Designing a minibinder against Corallococcus shikimate kinase

The target was shikimate kinase from Corallococcus.

Target sequence: MSGSVAVPPRILLIGLSGVGKSTLAQALCSRWELPHVHIDGFRREHGDGTVAGEYFARAWFLRACSRTPRGIFEFSGSGIHRAAVRHAFQESAIPLLTVWLVMPHARRHERLAARQEPGTPRPDWKLPVSSNVIDEDGRRTLEQDLAQGFWEGPPGWRAERLEAVASFEILHQRFMELVREPTSRGCP

Starting minibinder: MSKEEKKEEKKEIKEIIKKQIKSVLKSVDENYADGVYVSAKYIGGDPSAENLEKLYKAILEKL

Folding the sequences together gives this model.
């Protein structure tokens, strides 16, 4: 077995809504008996569907990111608060593996349209832009951050891209292979 | 959890909330073209002193 031996203590899953972050996170949490630290959980516990409730929920999420030494973490990876999330992880010397789950736009939208799970309490603001613009901005942010090493730099940090294209079994297998491989992207 | 631990936890949450608000204001100021989107999504209205104070008070009421 040539994997780098140990499970990374902190794994951050990022990606647009509908790419399968929660399904993978739940499987990893079950497999390794680790906490699932995700913004949707804090929205259920602390949110109330208002903008103020979102700030409150996000504050608890950020605190959990800074104080949880071992876990599976999850958020979209986009928006203006992603730097605060990065900073929260950087407050410790604990290694971080960030994995960007990628899915073709049409398939992701099919999965969202078919989704039957209840939503979390989030602000229902009427935004001045379409959801397609929001999704494209998010996709560009995730792509640029990975290319520019936004989730790398500190000792023991890795960032990887993972295509969420096949069955979940194949996705999970590819994730496990990725965990075992040494990173080459963060090395000068 | 002890009363002292809850007090310290609330203090940490307050500081994180202040940093979130500062980050939003910086983003609105630095990127005028996107400022309307940021204001709508992250403030729920114009970034006036009145609206920011209302937002901050509403957040603190959840503590």
């Amino acid at each position: 077995m040539s994997g780098s031996v140990a499970v990374p203590p902190r794994i951050l899953l990022i990606g647009l809504s509908g790419v399968g972050k929660s399904t993978l996170a739940q499987a990893l949490c079950s497999r390794w008996e680790l906490p699932h630290v995700h913004i949707d959980g804090f929205r259920r516990e602390h949110g109330d569907g208002t903008v103020a409730g979102e700030y409150f929920a996000r504050a608890w999420f950020l605190r959990a990111c800074s104080r949880t030494p071992r876990g599976i973490f999850e958020f979209s990876g986009s928006g203006i608060h992603r730097a605060a999330v990065r900073h929260a992880f950087q407050e410790s010397a604990i290694p971080l593996l960030t994995v960007w789950l990628v899915m073709p736009h049409a398939r992701r939208h099919e999965r969202l349209a078919a989704r039957q799970e209840p939503g979390t309490p989030r602000p229902d603001w009427k935004l001045p832009v379409s959801s397609n613009v929001i999704d494209e901005d998010g996709r560009r942010t995730l792509e640029q951050d990975l290319a520019q090493g936004f989730w790398e730099g500190p000792p023991g940090w890795r960032a990887e891209r993972l295509e969420a294209v096949a069955s979940f079994e194949i996705l999970h297998q590819r994730f496990m292979e990725l965990v075992r491989e040494p990173t080459s992207r963060g090395c000068p | 959890m002890s009363k002292e631990e809850k007090k310290e936890e609330k203090k940490e949450i307050k500081e994180i909330i202040k940093k979130q608000i500062k980050s939003v204001l910086k983003s609105v100021d630095e990127n005028y073209a996107d400022g309307v989107y940021v204001s709508a999504k992250y403030i729920g209205g114009d970034p006036s002193a009145e609206n920011l104070e209302k937002l901050y008070k509403a957040i603190l009421e959840k503590l």

All structures and changes in binding described here were predicted by computation, and none was measured.

1. Together, E9N, V36I and L55F appeared inconsequential for predicted binding. Asn9 replaced a salt bridge to the target's Arg63 with a hydrogen bond, and Ile36 lost contact with target Pro128. Phe55 still lay against target Val51 and Tyr55, though no longer Ala52. The starting sequence remained the working design.

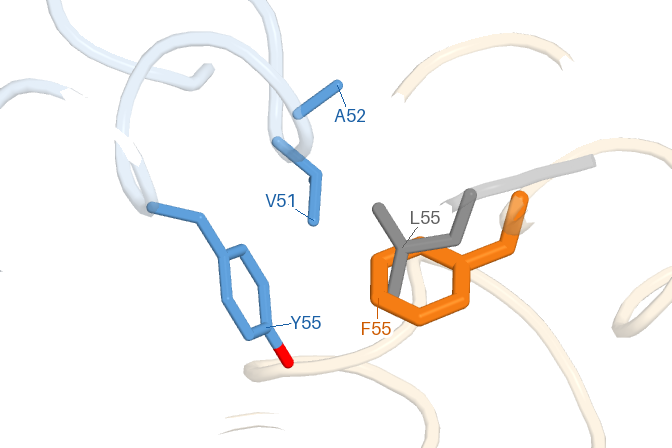
L55F beside target Val51, Ala52 and Tyr55, with the old side chain gray, the new one orange and target residues blue. The close-ups each come from a single predicted structure, whose polar contacts are dashed; some don't hold up in repeat predictions, and the text doesn't count them.

2. Given Y42H and I59Y, the model expected greatly diminished binding. Binder Tyr42 had packed against target Ile80 and His81 and made a backbone hydrogen bond to Tyr55; histidine touched Leu127 instead. The larger Tyr59 also left target Tyr55, and the binder shifted. Either mutation could have unseated it, and both were discarded.

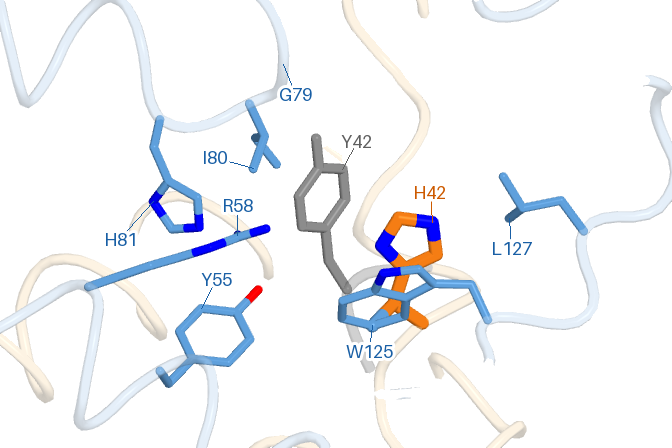
Y42H near target Tyr55, Ile80, His81 and Leu127.

3. In the presence of I13M, Q20L and V36R, predicted binding was enhanced. Met13 kept isoleucine's contacts with target Ala59, Trp60 and Arg63 but left Phe56. Leu20 gave up glutamine's hydrogen bonds and packed against target Tyr55, Arg58, Ala59 and Leu62, a largely nonpolar patch that plausibly suited it. Arg36 traded contact with target Pro128 for a salt bridge to Asp137 and a hydrogen bond to Thr141, despite the like charge of nearby Arg82. All three entered the working design, their separate contributions unresolved.

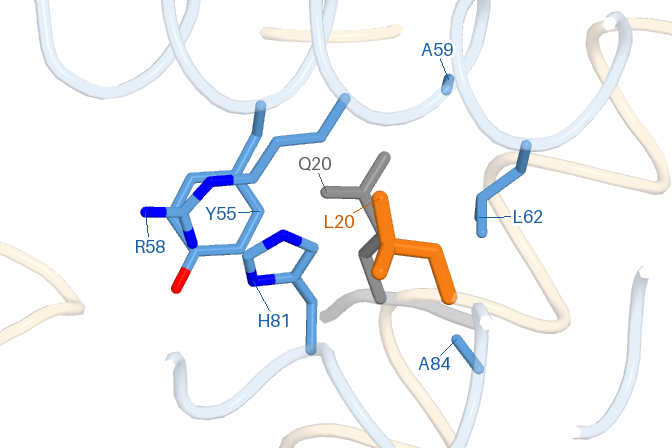
Q20L among target Tyr55, Arg58, Ala59 and Leu62.

4. A40L with K62R appeared to make little difference to modelled binding. Neither residue at binder position 40 touched the target steadily. Arg62 preserved lysine's salt bridge to target Asp48 and added a hydrogen bond to Thr50, suggesting that either long, positive side chain could serve. The pair was not retained.

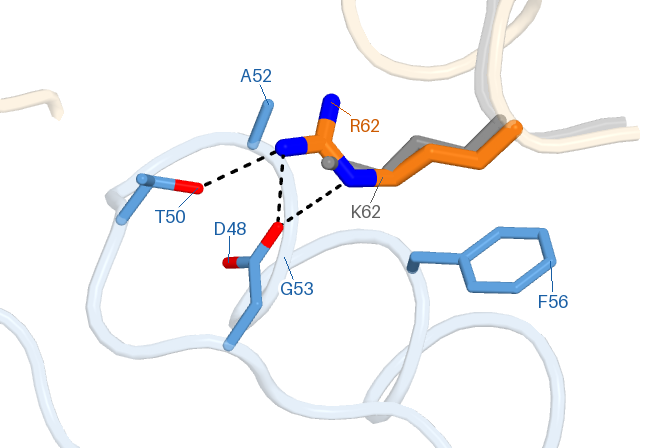
K62R beside target Asp48, Thr50 and Phe56.

5. With L20Y, S39G and K62E, the model expected weaker binding. Tyr20 reached further, to target His81 and Ala84, but Gly39 lacked serine's hydrogen bond to target Asp137. Glu62 put a negative charge beside target Asp48, where a salt bridge had been. Repulsion probably contributed to the loss, and the working design stood.

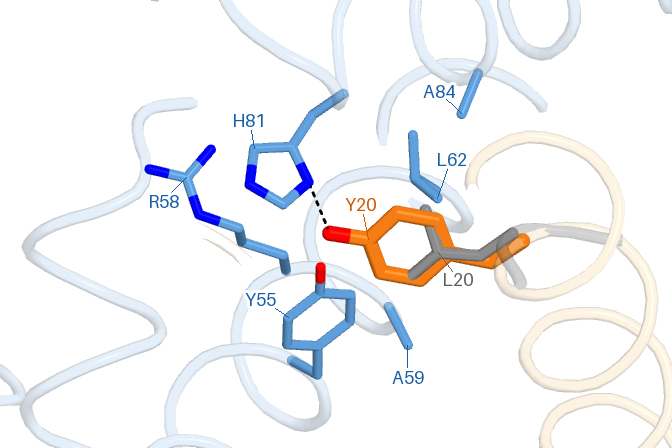
L20Y among target Tyr55, Leu62, His81 and Ala84.

6. With S23T, Y42F and I43V present, predicted binding appeared essentially unaffected. Thr23 lost serine's hydrogen bond to the backbone of target Ala84 but packed against Ala83 as well. Phe42 kept the backbone hydrogen bond to target Tyr55, which needs no side-chain hydroxyl. Val43, like isoleucine, only grazed the target. These conservative mutations were not adopted.

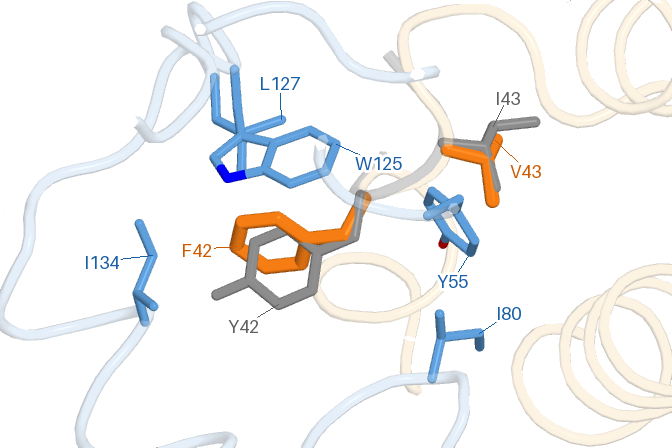
Y42F and I43V near target Tyr55, Trp125, Leu127 and Ile134.

7. The pair I43A and K62R appeared detrimental to predicted binding. Arg62 made the same contacts as in trial 4, where it was tolerated, so suspicion fell on Ala43. Isoleucine there had made little contact, yet its removal accompanied the loss of binder Tyr42's backbone hydrogen bond to target Tyr55. Its bulk may have supported the binder's second helix. Neither mutation was kept.

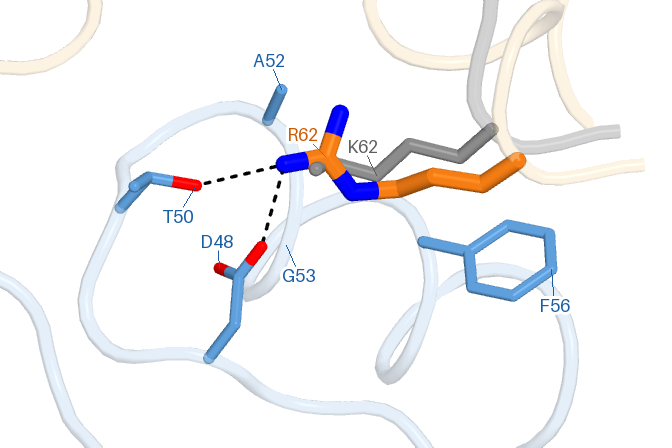
K62R with target Asp48, Thr50, Ala52 and Phe56.

8. Given E9V and L55W, binding was expected to diminish. Val9 still touched target Trp60 but could not pair with Arg63. Trp55 lost target Ala52, as phenylalanine had, and binder Tyr42 again lost its backbone hydrogen bond. The missing charge or the larger ring might have been responsible, and both mutations were dropped.

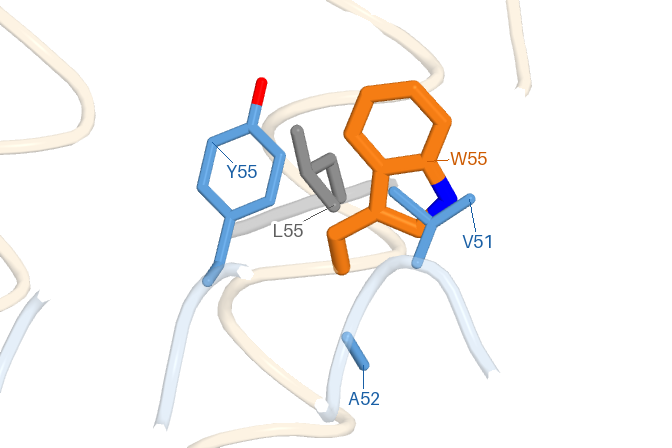
L55W beside target Val51, Ala52 and Tyr55.

9. In the presence of E12A and M13L, modelled binding declined. Glu12 had formed salt bridges with target Arg63 and Arg67, whereas alanine scarcely reached Arg63. Leu13 touched the same residues as methionine, making the lost acid the likelier cause, although binder Ser23 also parted from target Ala84. The working design was unchanged.

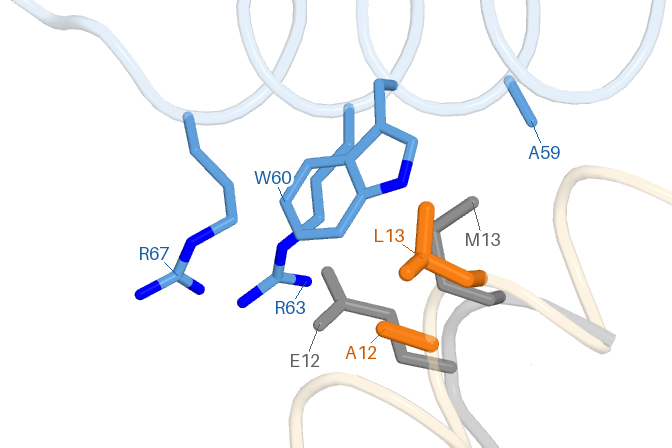
M13L and E12A facing target Ala59, Trp60, Arg63 and Arg67.

10. E9K, E12Q and L20P together appeared harmful to predicted binding. Lys9 and Gln12 made no lasting contact, forfeiting the glutamates' salt bridges to the target's arginines. Pro20 lost target Tyr55 and Leu62 as the binder moved to a different position. Proline disrupts helical hydrogen bonding and may have distorted the binder's first helix. The set was rejected.

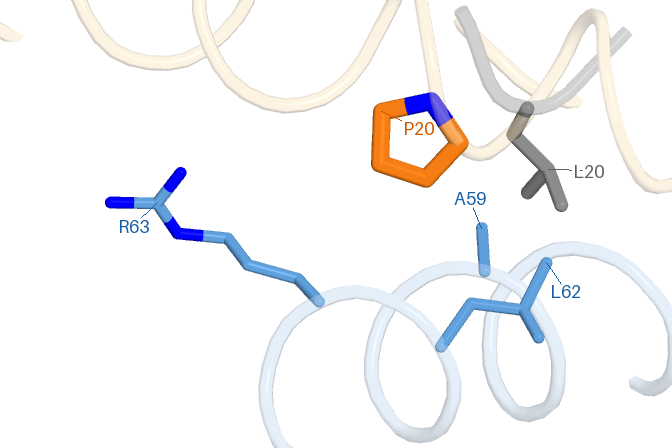
L20P near target Ala59, Leu62 and Arg63, with the old binder superimposed on the new pose.

11. Given S27L, Y37W and K62M, the model anticipated poorer binding. Leu27 still touched target Ile80 but lost serine's hydrogen bond to its backbone. Met62 kept lysine's packing without the salt bridge to target Asp48. Trp37 found new contacts with target Pro128 and Val129, which apparently did not compensate for the polar losses. None was carried forward.

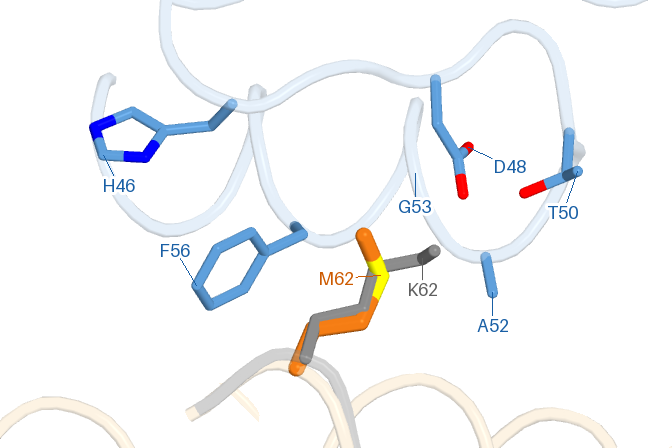
K62M beside target Asp48, Ala52, Gly53 and Phe56.

12. With E9K, E12N and L55K in place, predicted binding fell sharply. The model could not place the binder reliably, so new contacts could not be assessed. The mutations removed the acids facing target Arg63 and Arg67 and put a charge where leucine had met target Val51, Ala52 and Tyr55. Disturbing both regions at once plausibly explained the severity, and the variant was abandoned.

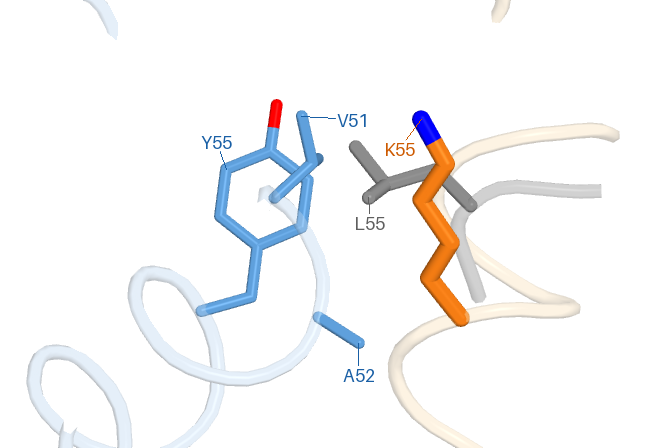
L55K with target Val51, Ala52 and Tyr55.

13. Y37D with K41L appeared beneficial to predicted binding. Asp37, like the tyrosine before it, made no steady contact. Lys41 had touched target Leu127, whereas Leu41 packed against Ser130, Val133 and Ile134 and made a backbone hydrogen bond to Trp125. Neighboring binder Tyr42 gained a hydrogen bond to target Asp137, while Ser39 lost one. Leucine's fit to this mostly hydrophobic surface was a reasonable explanation, though it was never tested alone. Both mutations joined the working design.

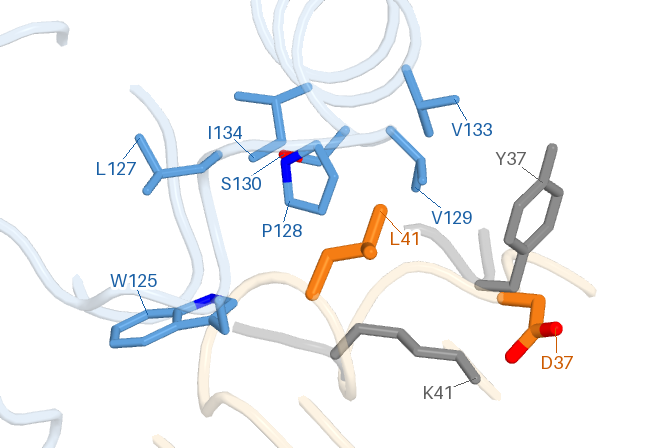
K41L and Y37D near target Trp125, Ser130, Val133 and Ile134.

14. Given S23Y and L63Y, the model expected much weaker binding. Tyr23 exchanged serine's hydrogen bond to the target's Ala84 backbone for one to His87, while Tyr63 touched target Phe56 just as leucine had. Elsewhere, binder Leu41 lost target Val133 and Ile134, and Tyr42 lost its backbone hydrogen bond. The added bulk may have disturbed the fit, and both mutations were set aside.

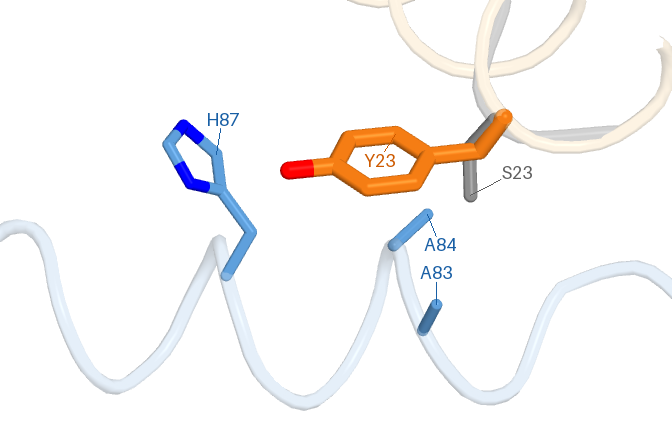
S23Y beside target Ala83, Ala84 and His87.

15. In the presence of S23M, V38I and I43M, modelled binding was reduced. Met23 reached target Ala83 and His87 but lost the hydrogen bond to Ala84. Ile38 touched target Asp137 as valine had, while Met43 gave up isoleucine's packing against target Ile80. Read with trials 6 and 14, this hinted that binder position 23 suited small residues. The working design was retained.

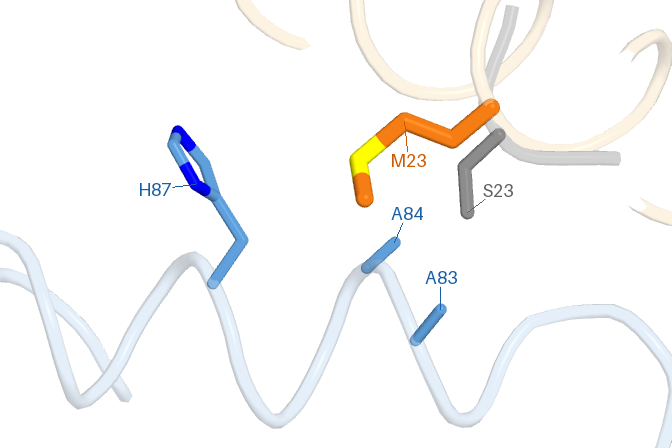
S23M beside target Ala83, Ala84 and His87.

16. E9L with S27K appeared unfavorable for predicted binding. Leu9 preserved packing against target Trp60 and Arg63 but not the salt bridge. Lys27 lost the hydrogen bond to the target's Ile80 backbone and brought a positive charge close to Arg82. Either change could have accounted for the decline, and neither was kept.

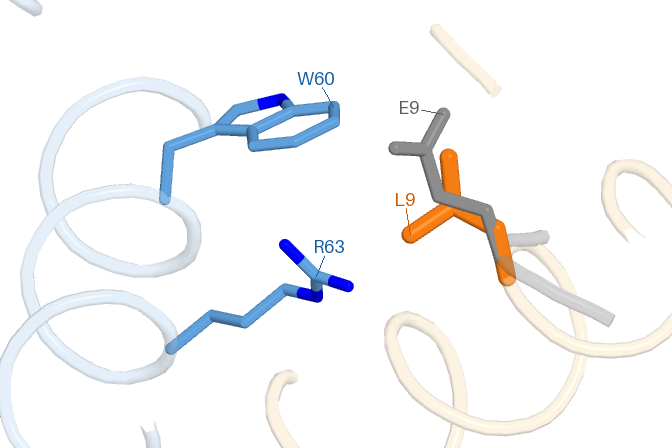
E9L beside target Trp60 and Arg63.

The best design came from trial 13 and carried I13M, Q20L, V36R, Y37D and K41L. It was predicted to bind far better than the starting sequence, with a confidently modelled interface.

Final minibinder: MSKEEKKEEKKEMKEIIKKLIKSVLKSVDENYADGRDVSALYIGGDPSAENLEKLYKAILEKL

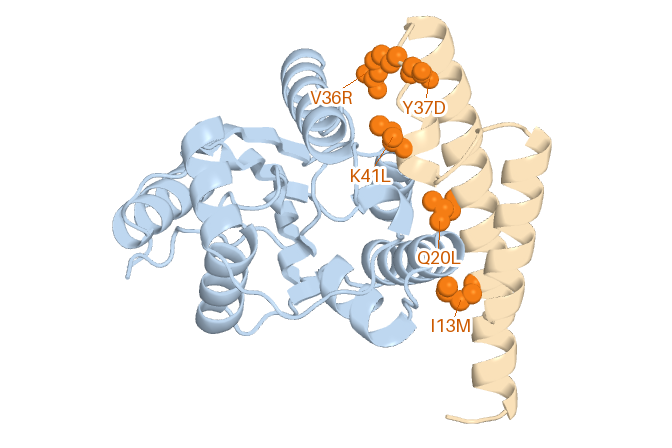
The whole final complex, with the target pale blue, the binder pale orange and side chains that differ from the start as orange spheres.

Although mutations were always tested in groups, the predictions favored a consistent pattern. Nonpolar binder residues covered the target helix running from Val51 to Arg63: Met13, Ile16 and Leu20 from the first helix, and Leu55 and Ile59 from the third. Leu41 and aromatic Tyr42 met the surface around target Ile134, beside a branched residue at binder position 43.

Around this packing, the predictions favored complementary charges: Glu9 and Glu12 facing target Arg63 and Arg67, Arg36 facing target Asp137, and lysine or arginine at position 62 facing target Asp48. Small hydroxyl-bearing residues suited binder positions 23 and 27, beside target Ala84 and Ile80. Changes to avoid, on these predictions, were removing the acid at binder position 12 or the positive charge at 62, placing nonpolar or positive residues at 9, enlarging 23 or 27 substantially, and introducing proline at 20 or lysine at 55.